A minibinder for a staphylococcal HNH nuclease domain-containing protein

The target was an HNH nuclease domain-containing protein from Staphylococcaceae, or possibly one domain of it. Its site spanned helices, strands and loops, with many arginines and lysines among polar and nonpolar residues.

Target sequence: MTNTIKKYQLEEMVQAGVIKQFEESDRQIYYVSKYGNFYSQSKSNPEKIKQMKLSPCGQGYLRAHINNKMVKPHIVVAETFIRKRDRAKGEVINHLDGCRENCNIENLEVTTQSLNVKHSYESKKERRRLTFEKAERIRELYQVEGLSFNALARMMDCSATSVKQVIEGRTFNNKFKKS

Starting sequence of the 75-residue minibinder: QEPNYFEIYDPNEELDEDQLEDVALSILYYALNPDDYGPEYVENYKKYVNSPQFKEFIKKYPAYQPVREKFLKMQ

Predicted complex (target, then binder):
Amino acid sequence: MTNTIKKYQLEEMVQAGVIKQFEESDRQIYYVSKYGNFYSQSKSNPEKIKQMKLSPCGQGYLRAHINNKMVKPHIVVAETFIRKRDRAKGEVINHLDGCRENCNIENLEVTTQSLNVKHSYESKKERRRLTFEKAERIRELYQVEGLSFNALARMMDCSATSVKQVIEGRTFNNKFKKS
Amino acid sequence: QEPNYFEIYDPNEELDEDQLEDVALSILYYALNPDDYGPEYVENYKKYVNSPQFKEFIKKYPAYQPVREKFLKMQ
């Protein structure tokens, strides 16, 4: 079900700086909020304003179809409310909590650190590592024993985020497991 | 916190710059966390790093050159 908002509500949010227009087509005006919510307003019927449904892709990022192209919500939020990233300088939009679906502006940063190989390598030295064997074990225990992500993380000595990604099929995809 | 990217695209299809960036970031994450990836991702990335479109992407955005170099050294 698509949520709607009233035109006056949209206008109040714009005046408060919580929402901004980021794109426009022949038929629609598109808005994004600091909280990662997306809206389209019909040009032929400006009272018709719908909250857009965002769908995760297989890689866990949210995707949105805007003006005949697929866009990434986290980039739109960050570039609308922080600044336009300079891709030539290696700037990317990072999710501070590691949850790719959390596009609240407070969870986003424009950074070059993700492309700094030395910095990323040093951070990794303290990481616990999963393997395909552990990932299969995680899936078995989740399915058979019903253990929580946190319980599995403790058992496998990894983060709950890593467990969640394995269970959601985002990492260690069994489709391509080497026999 | 590091990005967690797992993108597979058909290396024979022409990708736009956003898709090529997704591939590059996925390769970076693989280079830092190789045990997170099955062999199908590695074979896909090998095809990309050697493709003309990815080389042109690196030429346009040199900040990604260390990602390609790191991947190639791991092979």

All structures and outcomes here were computational predictions, untested by experiment. Each trial mutated the best binder so far, called the template, and was compared with it.

Trial 1 changed K to E at position 70, in helix 4 of the starting design, which had no reliable pose from which to read contacts. The result was a predicted gain, and the variant became the template. E70 lay against target V117 and Y121. Reversing the charge may have suited the generally basic site.

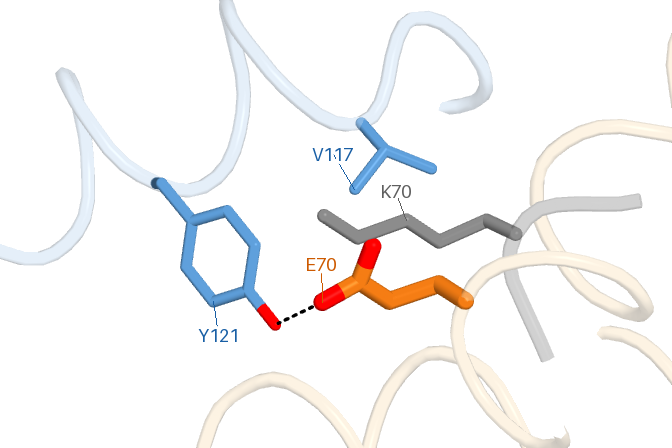
K to E at position 70, with the old side chain gray, the new one orange, and target V117 and Y121 blue. These views use one predicted model apiece and draw its polar contacts as dashes; some don't hold up in repeat predictions, and the text doesn't count them.

Trial 2 changed A to V at position 31 in helix 1, where alanine grazed target Y121. This was predicted to improve binding and was kept. Valine lightly touched both V117 and Y121 of the target, and the pose shifted, bringing binder Y5 against target C57. The extra nonpolar bulk may have seated the helix better.

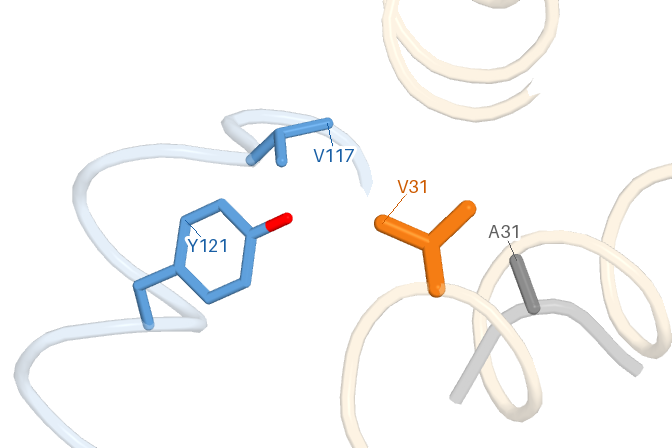
A to V at position 31, with target V117 and Y121.

Trial 3 combined D to Y at position 36 with A to W at position 63. The loop aspartate had rested on target S159 and hydrogen-bonded to the backbone of A160, while the helix 4 alanine brushed target K89, G90 and L115. A large predicted loss left the template unchanged. The variant could not be placed reliably, and either bulky ring might have been responsible.

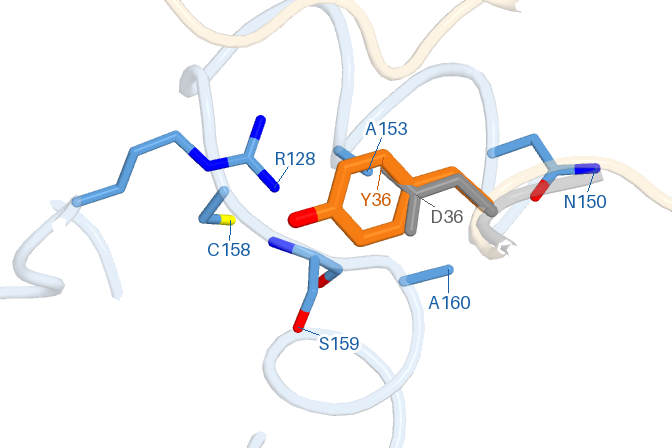
D to Y at position 36, overlaid on the earlier pose, with target R128, N150, S159 and A160.

Trial 4 changed D to Y at position 18, where the helix 1 aspartate formed a salt bridge with target R87. The mutation was predicted to impair binding severely and was dropped. No dependable pose remained, plausibly because neutral tyrosine could not replace the charge pair.

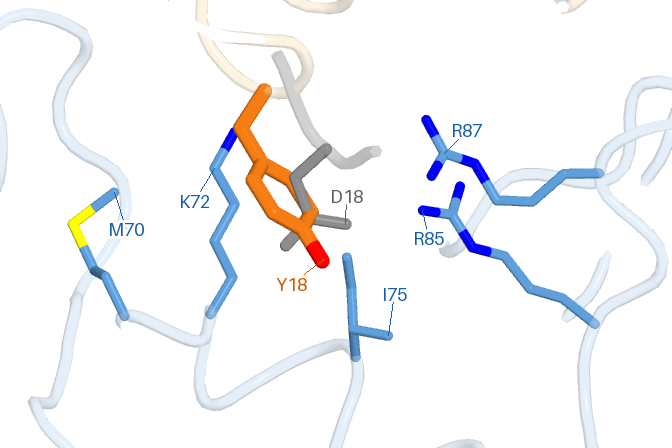
D to Y at position 18, with target K72, R85 and R87.

Trial 5 changed L to E at position 25, a helix 1 residue in light contact with target Y61 and L115. It was rejected with a large predicted loss. The binder's placement became uncertain, perhaps reflecting the cost of stripping water from a carboxylate beside nonpolar groups.

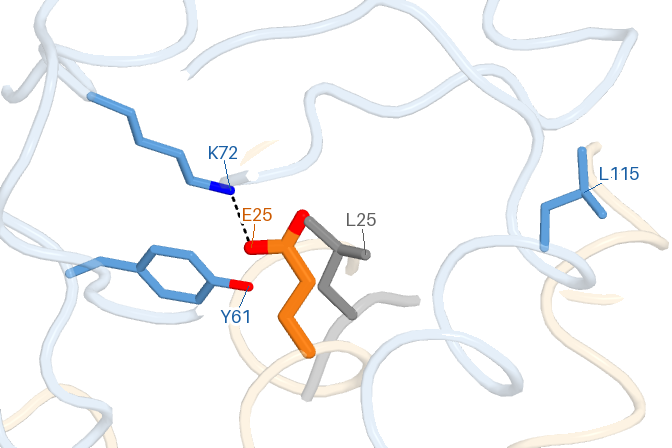
L to E at position 25, with target Y61, K72 and L115.

Trial 6 changed F to P at position 6, in the loop near the N terminus, where phenylalanine skimmed target G58. A predicted gain made this the template. The backbones of binder P6 and E7 now hydrogen-bonded to target Q59, and E7 also reached target G58 and S148. Proline restricts backbone rotation and may have held the loop in a suitable shape.

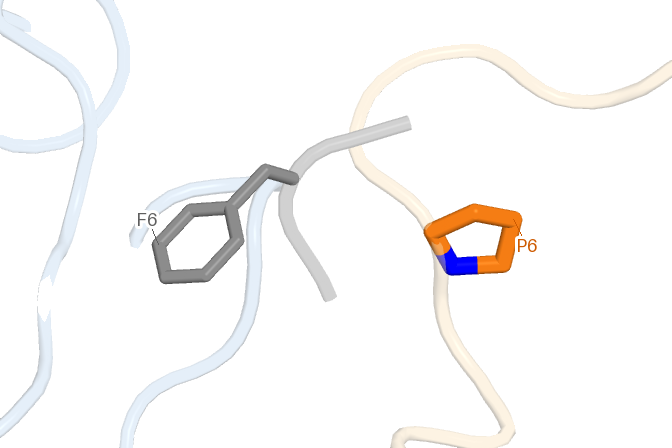
F to P at position 6, with the old binder overlaid on the new pose.

Trial 7 changed D to E at position 22 in helix 1. The aspartate lay against target Q59 and formed salt bridges with target R63 and K72. Predicted binding was essentially unchanged, and the template stayed. Glutamate retained the Q59 contact and the K72 bridge but lost the R63 bridge, a loss that new packing against K72 may have offset.

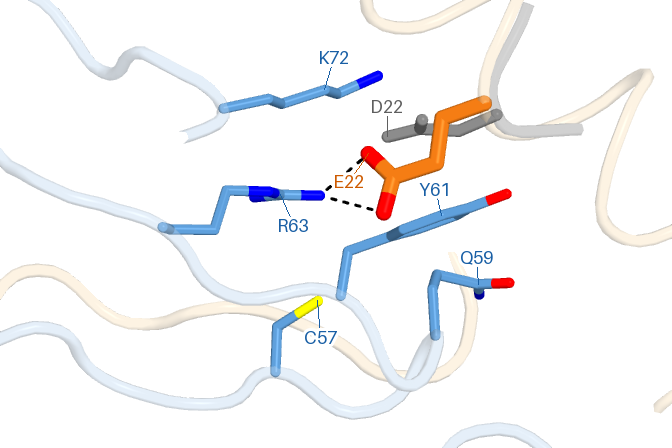
D to E at position 22, with target Q59, R63 and K72.

Trial 8 paired E to R at position 21 with L to I at position 25, both in helix 1. The glutamate had formed salt bridges with target R85 and R87, and the leucine had grazed target Y61 and L115. Together they were predicted to impair binding greatly, and neither was kept. No credible pose emerged. Repulsion between arginines was a likely cause, although the branched isoleucine could also have contributed.

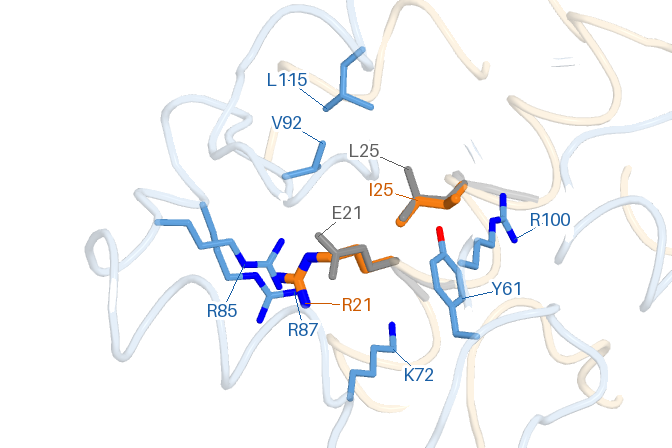
E to R at position 21 and L to I at position 25, overlaid on the earlier pose, with target Y61, R85, R87 and L115.

Trial 9 combined Y to R at position 29 with N to Y at position 33. The helix 1 tyrosine lay against target R154 and hydrogen-bonded to D157, while the loop asparagine just reached target K124. The pair was predicted to improve binding, and both entered the template. R29 kept the contact with target R154 and hydrogen-bonded to the backbone of C158, Y33 settled against target K124 and R128, and binder E2 gained a hydrogen bond to target H65. These contacts apparently outweighed placing R29 near the like charge of target R128, but neither mutation was tested alone.

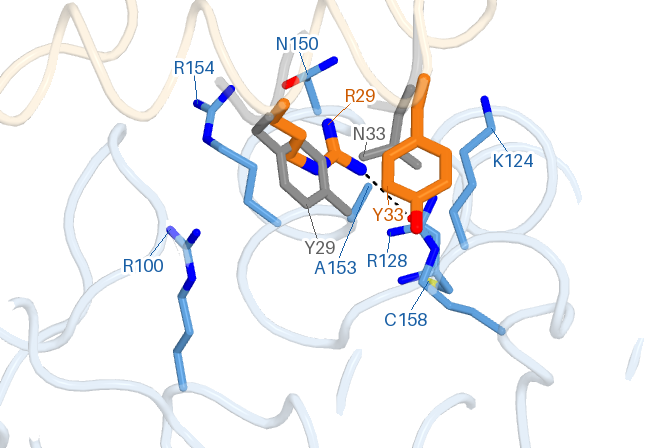
Y to R at position 29 and N to Y at position 33, with target K124, R128, R154 and C158.

Trial 10 changed E to L at position 70, where glutamate rested on target V117. The predicted loss was large, so glutamate stayed. Leucine still met V117, but the pose shifted, and binder E2 and Y5 lost contacts with target H65, C57 and R63. Local packing did not explain the result, though the poorer showing of both lysine and leucine suggested that negative charge mattered.

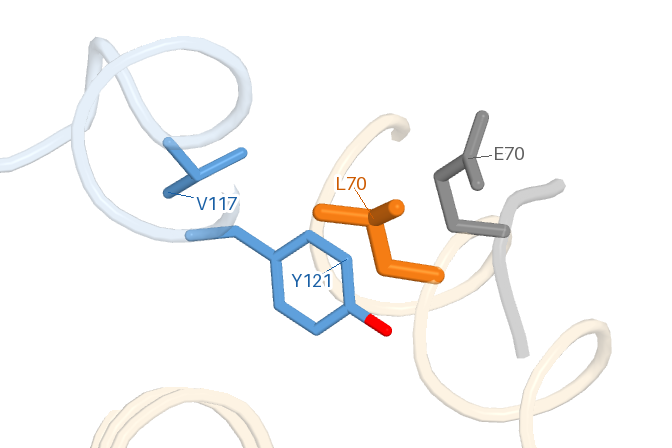
E to L at position 70, with target V117 and Y121.

Trial 11 changed A to K at position 63, where alanine lightly touched target K89, G90 and L115. This brought a large predicted loss and was discarded. The variant had no trustworthy pose. A long, positive side chain may have been crowded there or repelled by target K89.

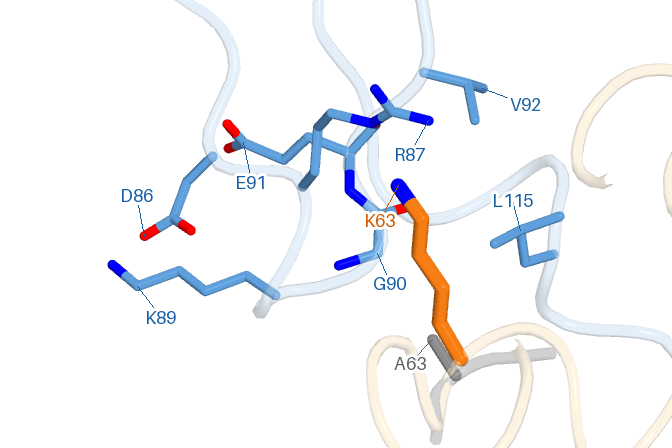
A to K at position 63, overlaid on the earlier pose, with target K89, G90 and L115.

Trial 12 joined E to L at position 21 with Y to W at position 64. The glutamate had paired with target R85 and R87, and the helix 4 tyrosine had leaned on target L115. The variant was predicted to impair binding sharply and was set aside. Its pose was unresolved, and the removal of the charge, the larger ring or both could have been to blame.

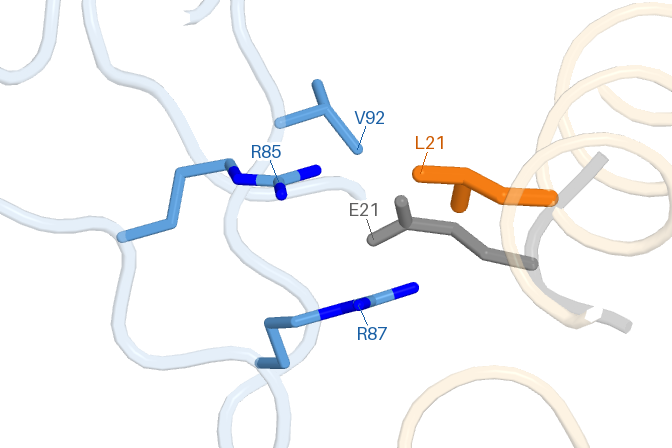
E to L at position 21, with target R85, R87 and V92.

Trial 13 changed D to V at position 36. In this template the aspartate formed a salt bridge with target R128, touched S159 and hydrogen-bonded through its own backbone to N150. A large predicted loss ruled the mutation out. Valine found no lasting partner, the pose shifted, and binder E2 and Y5 lost contacts, suggesting that the aspartate helped orient the whole binder.

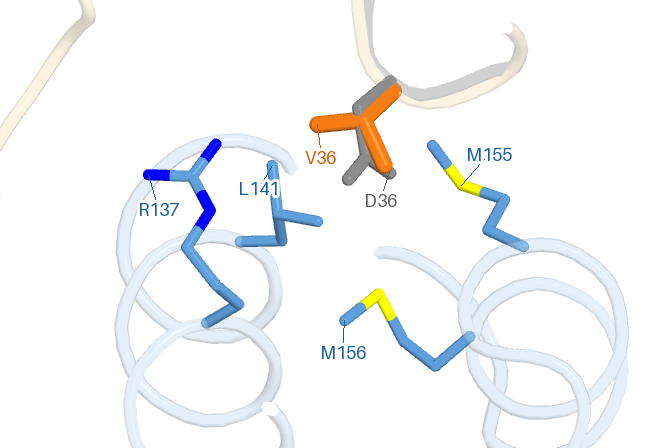
D to V at position 36, with the old binder overlaid on the new pose and target R137, L141, M155 and M156.

Trial 14 combined P to Q at position 6 with A to G at position 63. The proline backbone had hydrogen-bonded to target Q59, and the alanine had brushed target K89, G90 and L115. The outcome was a predicted loss, and the template stood. Q6 made no persistent contact, whereas G63 still grazed target A88, G90 and L115. Greater flexibility in either the loop or the helix could have accounted for the loss.

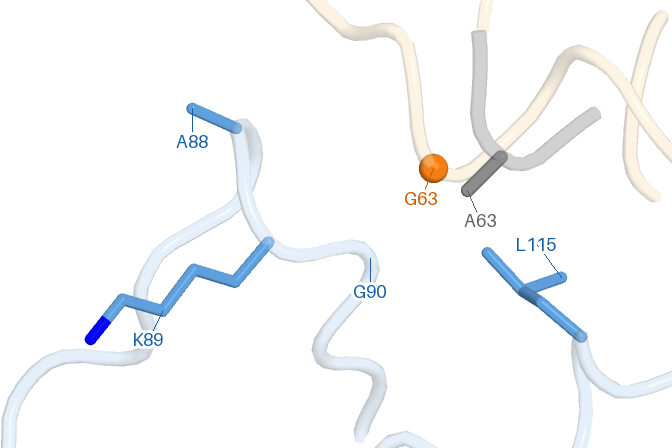
A to G at position 63, with target A88, K89, G90 and L115.

Trial 15 changed E to F at position 7. This loop glutamate touched target G58, formed a salt bridge with R154, and hydrogen-bonded to S148 and, through its backbone, to Q59. Predicted to impair binding, the mutation was not retained. Phenylalanine held no stable contact, and binder Y5 lost interactions with target C57 and G58. The glutamate's polar bonds had probably tethered the loop.

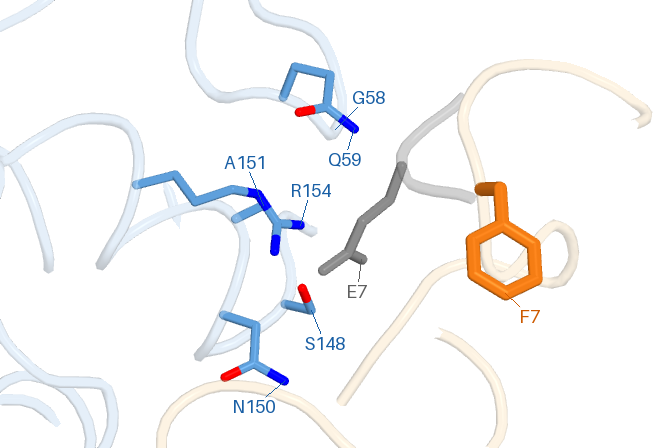
E to F at position 7, with target G58, Q59, S148 and R154.

Trial 16 paired Y to N at position 33 with D to L at position 36. The tyrosine had lain against target K124 and R128, and the aspartate had engaged target R128, N150 and S159. The pair gave a large predicted loss and was dropped. In a shifted pose, N33 only skimmed target R128 and L36 had no consistent partner. Trial 13 suggested that removing the aspartate could have sufficed, leaving the tyrosine's share uncertain.

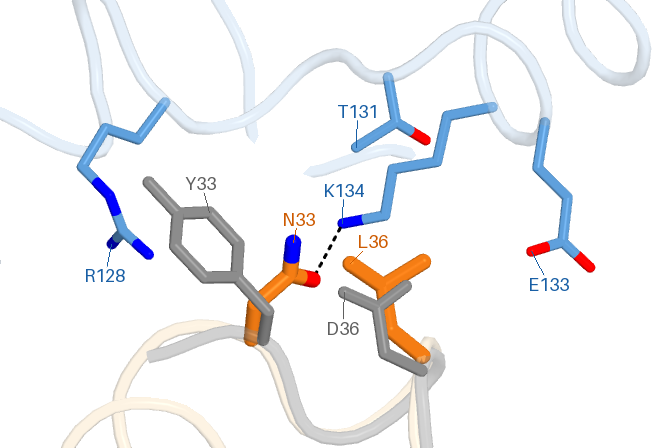
Y to N at position 33 and D to L at position 36, with the old binder overlaid on the new pose and target R128, T131, E133 and K134.

The best design overall was the template from trial 9, a large predicted gain over the start, with a confidently modelled interface. It carried F to P at position 6, Y to R at position 29, A to V at position 31, N to Y at position 33 and K to E at position 70.

Final sequence: QEPNYPEIYDPNEELDEDQLEDVALSILRYVLYPDDYGPEYVENYKKYVNSPQFKEFIKKYPAYQPVREEFLKMQ

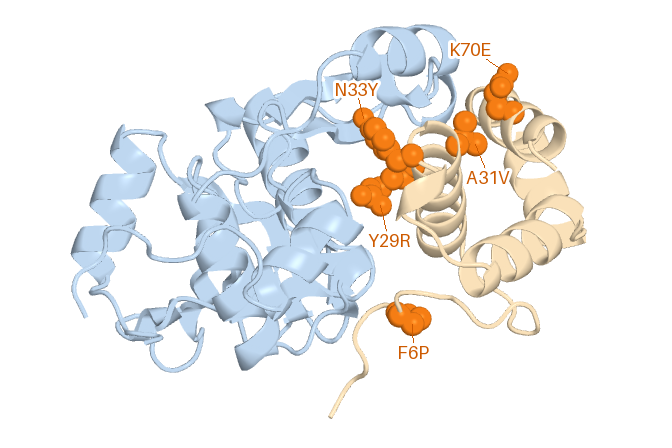
The final complex, with the target pale blue, the binder pale orange and side chains that differ from the start as orange spheres.

The predictions favored acidic binder residues facing the target's basic ones: E7 against R154, D18 against R87, E21 against R85 and R87, and D36 against R128. Either acid served at position 22, beside target K72, and glutamate was preferred at position 70 even without a salt bridge. They also favored proline at position 6, where the loop backbone met target Q59, valine at position 31 against target Y121, and the binder pair R29 and Y33 along target R154, K124 and R128. Binder Y5, L32 and Y64 supplied further packing.

The predictions disfavored trading the interface acids for nonpolar or aromatic side chains, even where a contact survived. Lightly touching positions were also sensitive: near target L115, the binder fared best with leucine at position 25 and a small alanine at position 63, and the substitutions to avoid were an acid at the former and a long, basic side chain at the latter.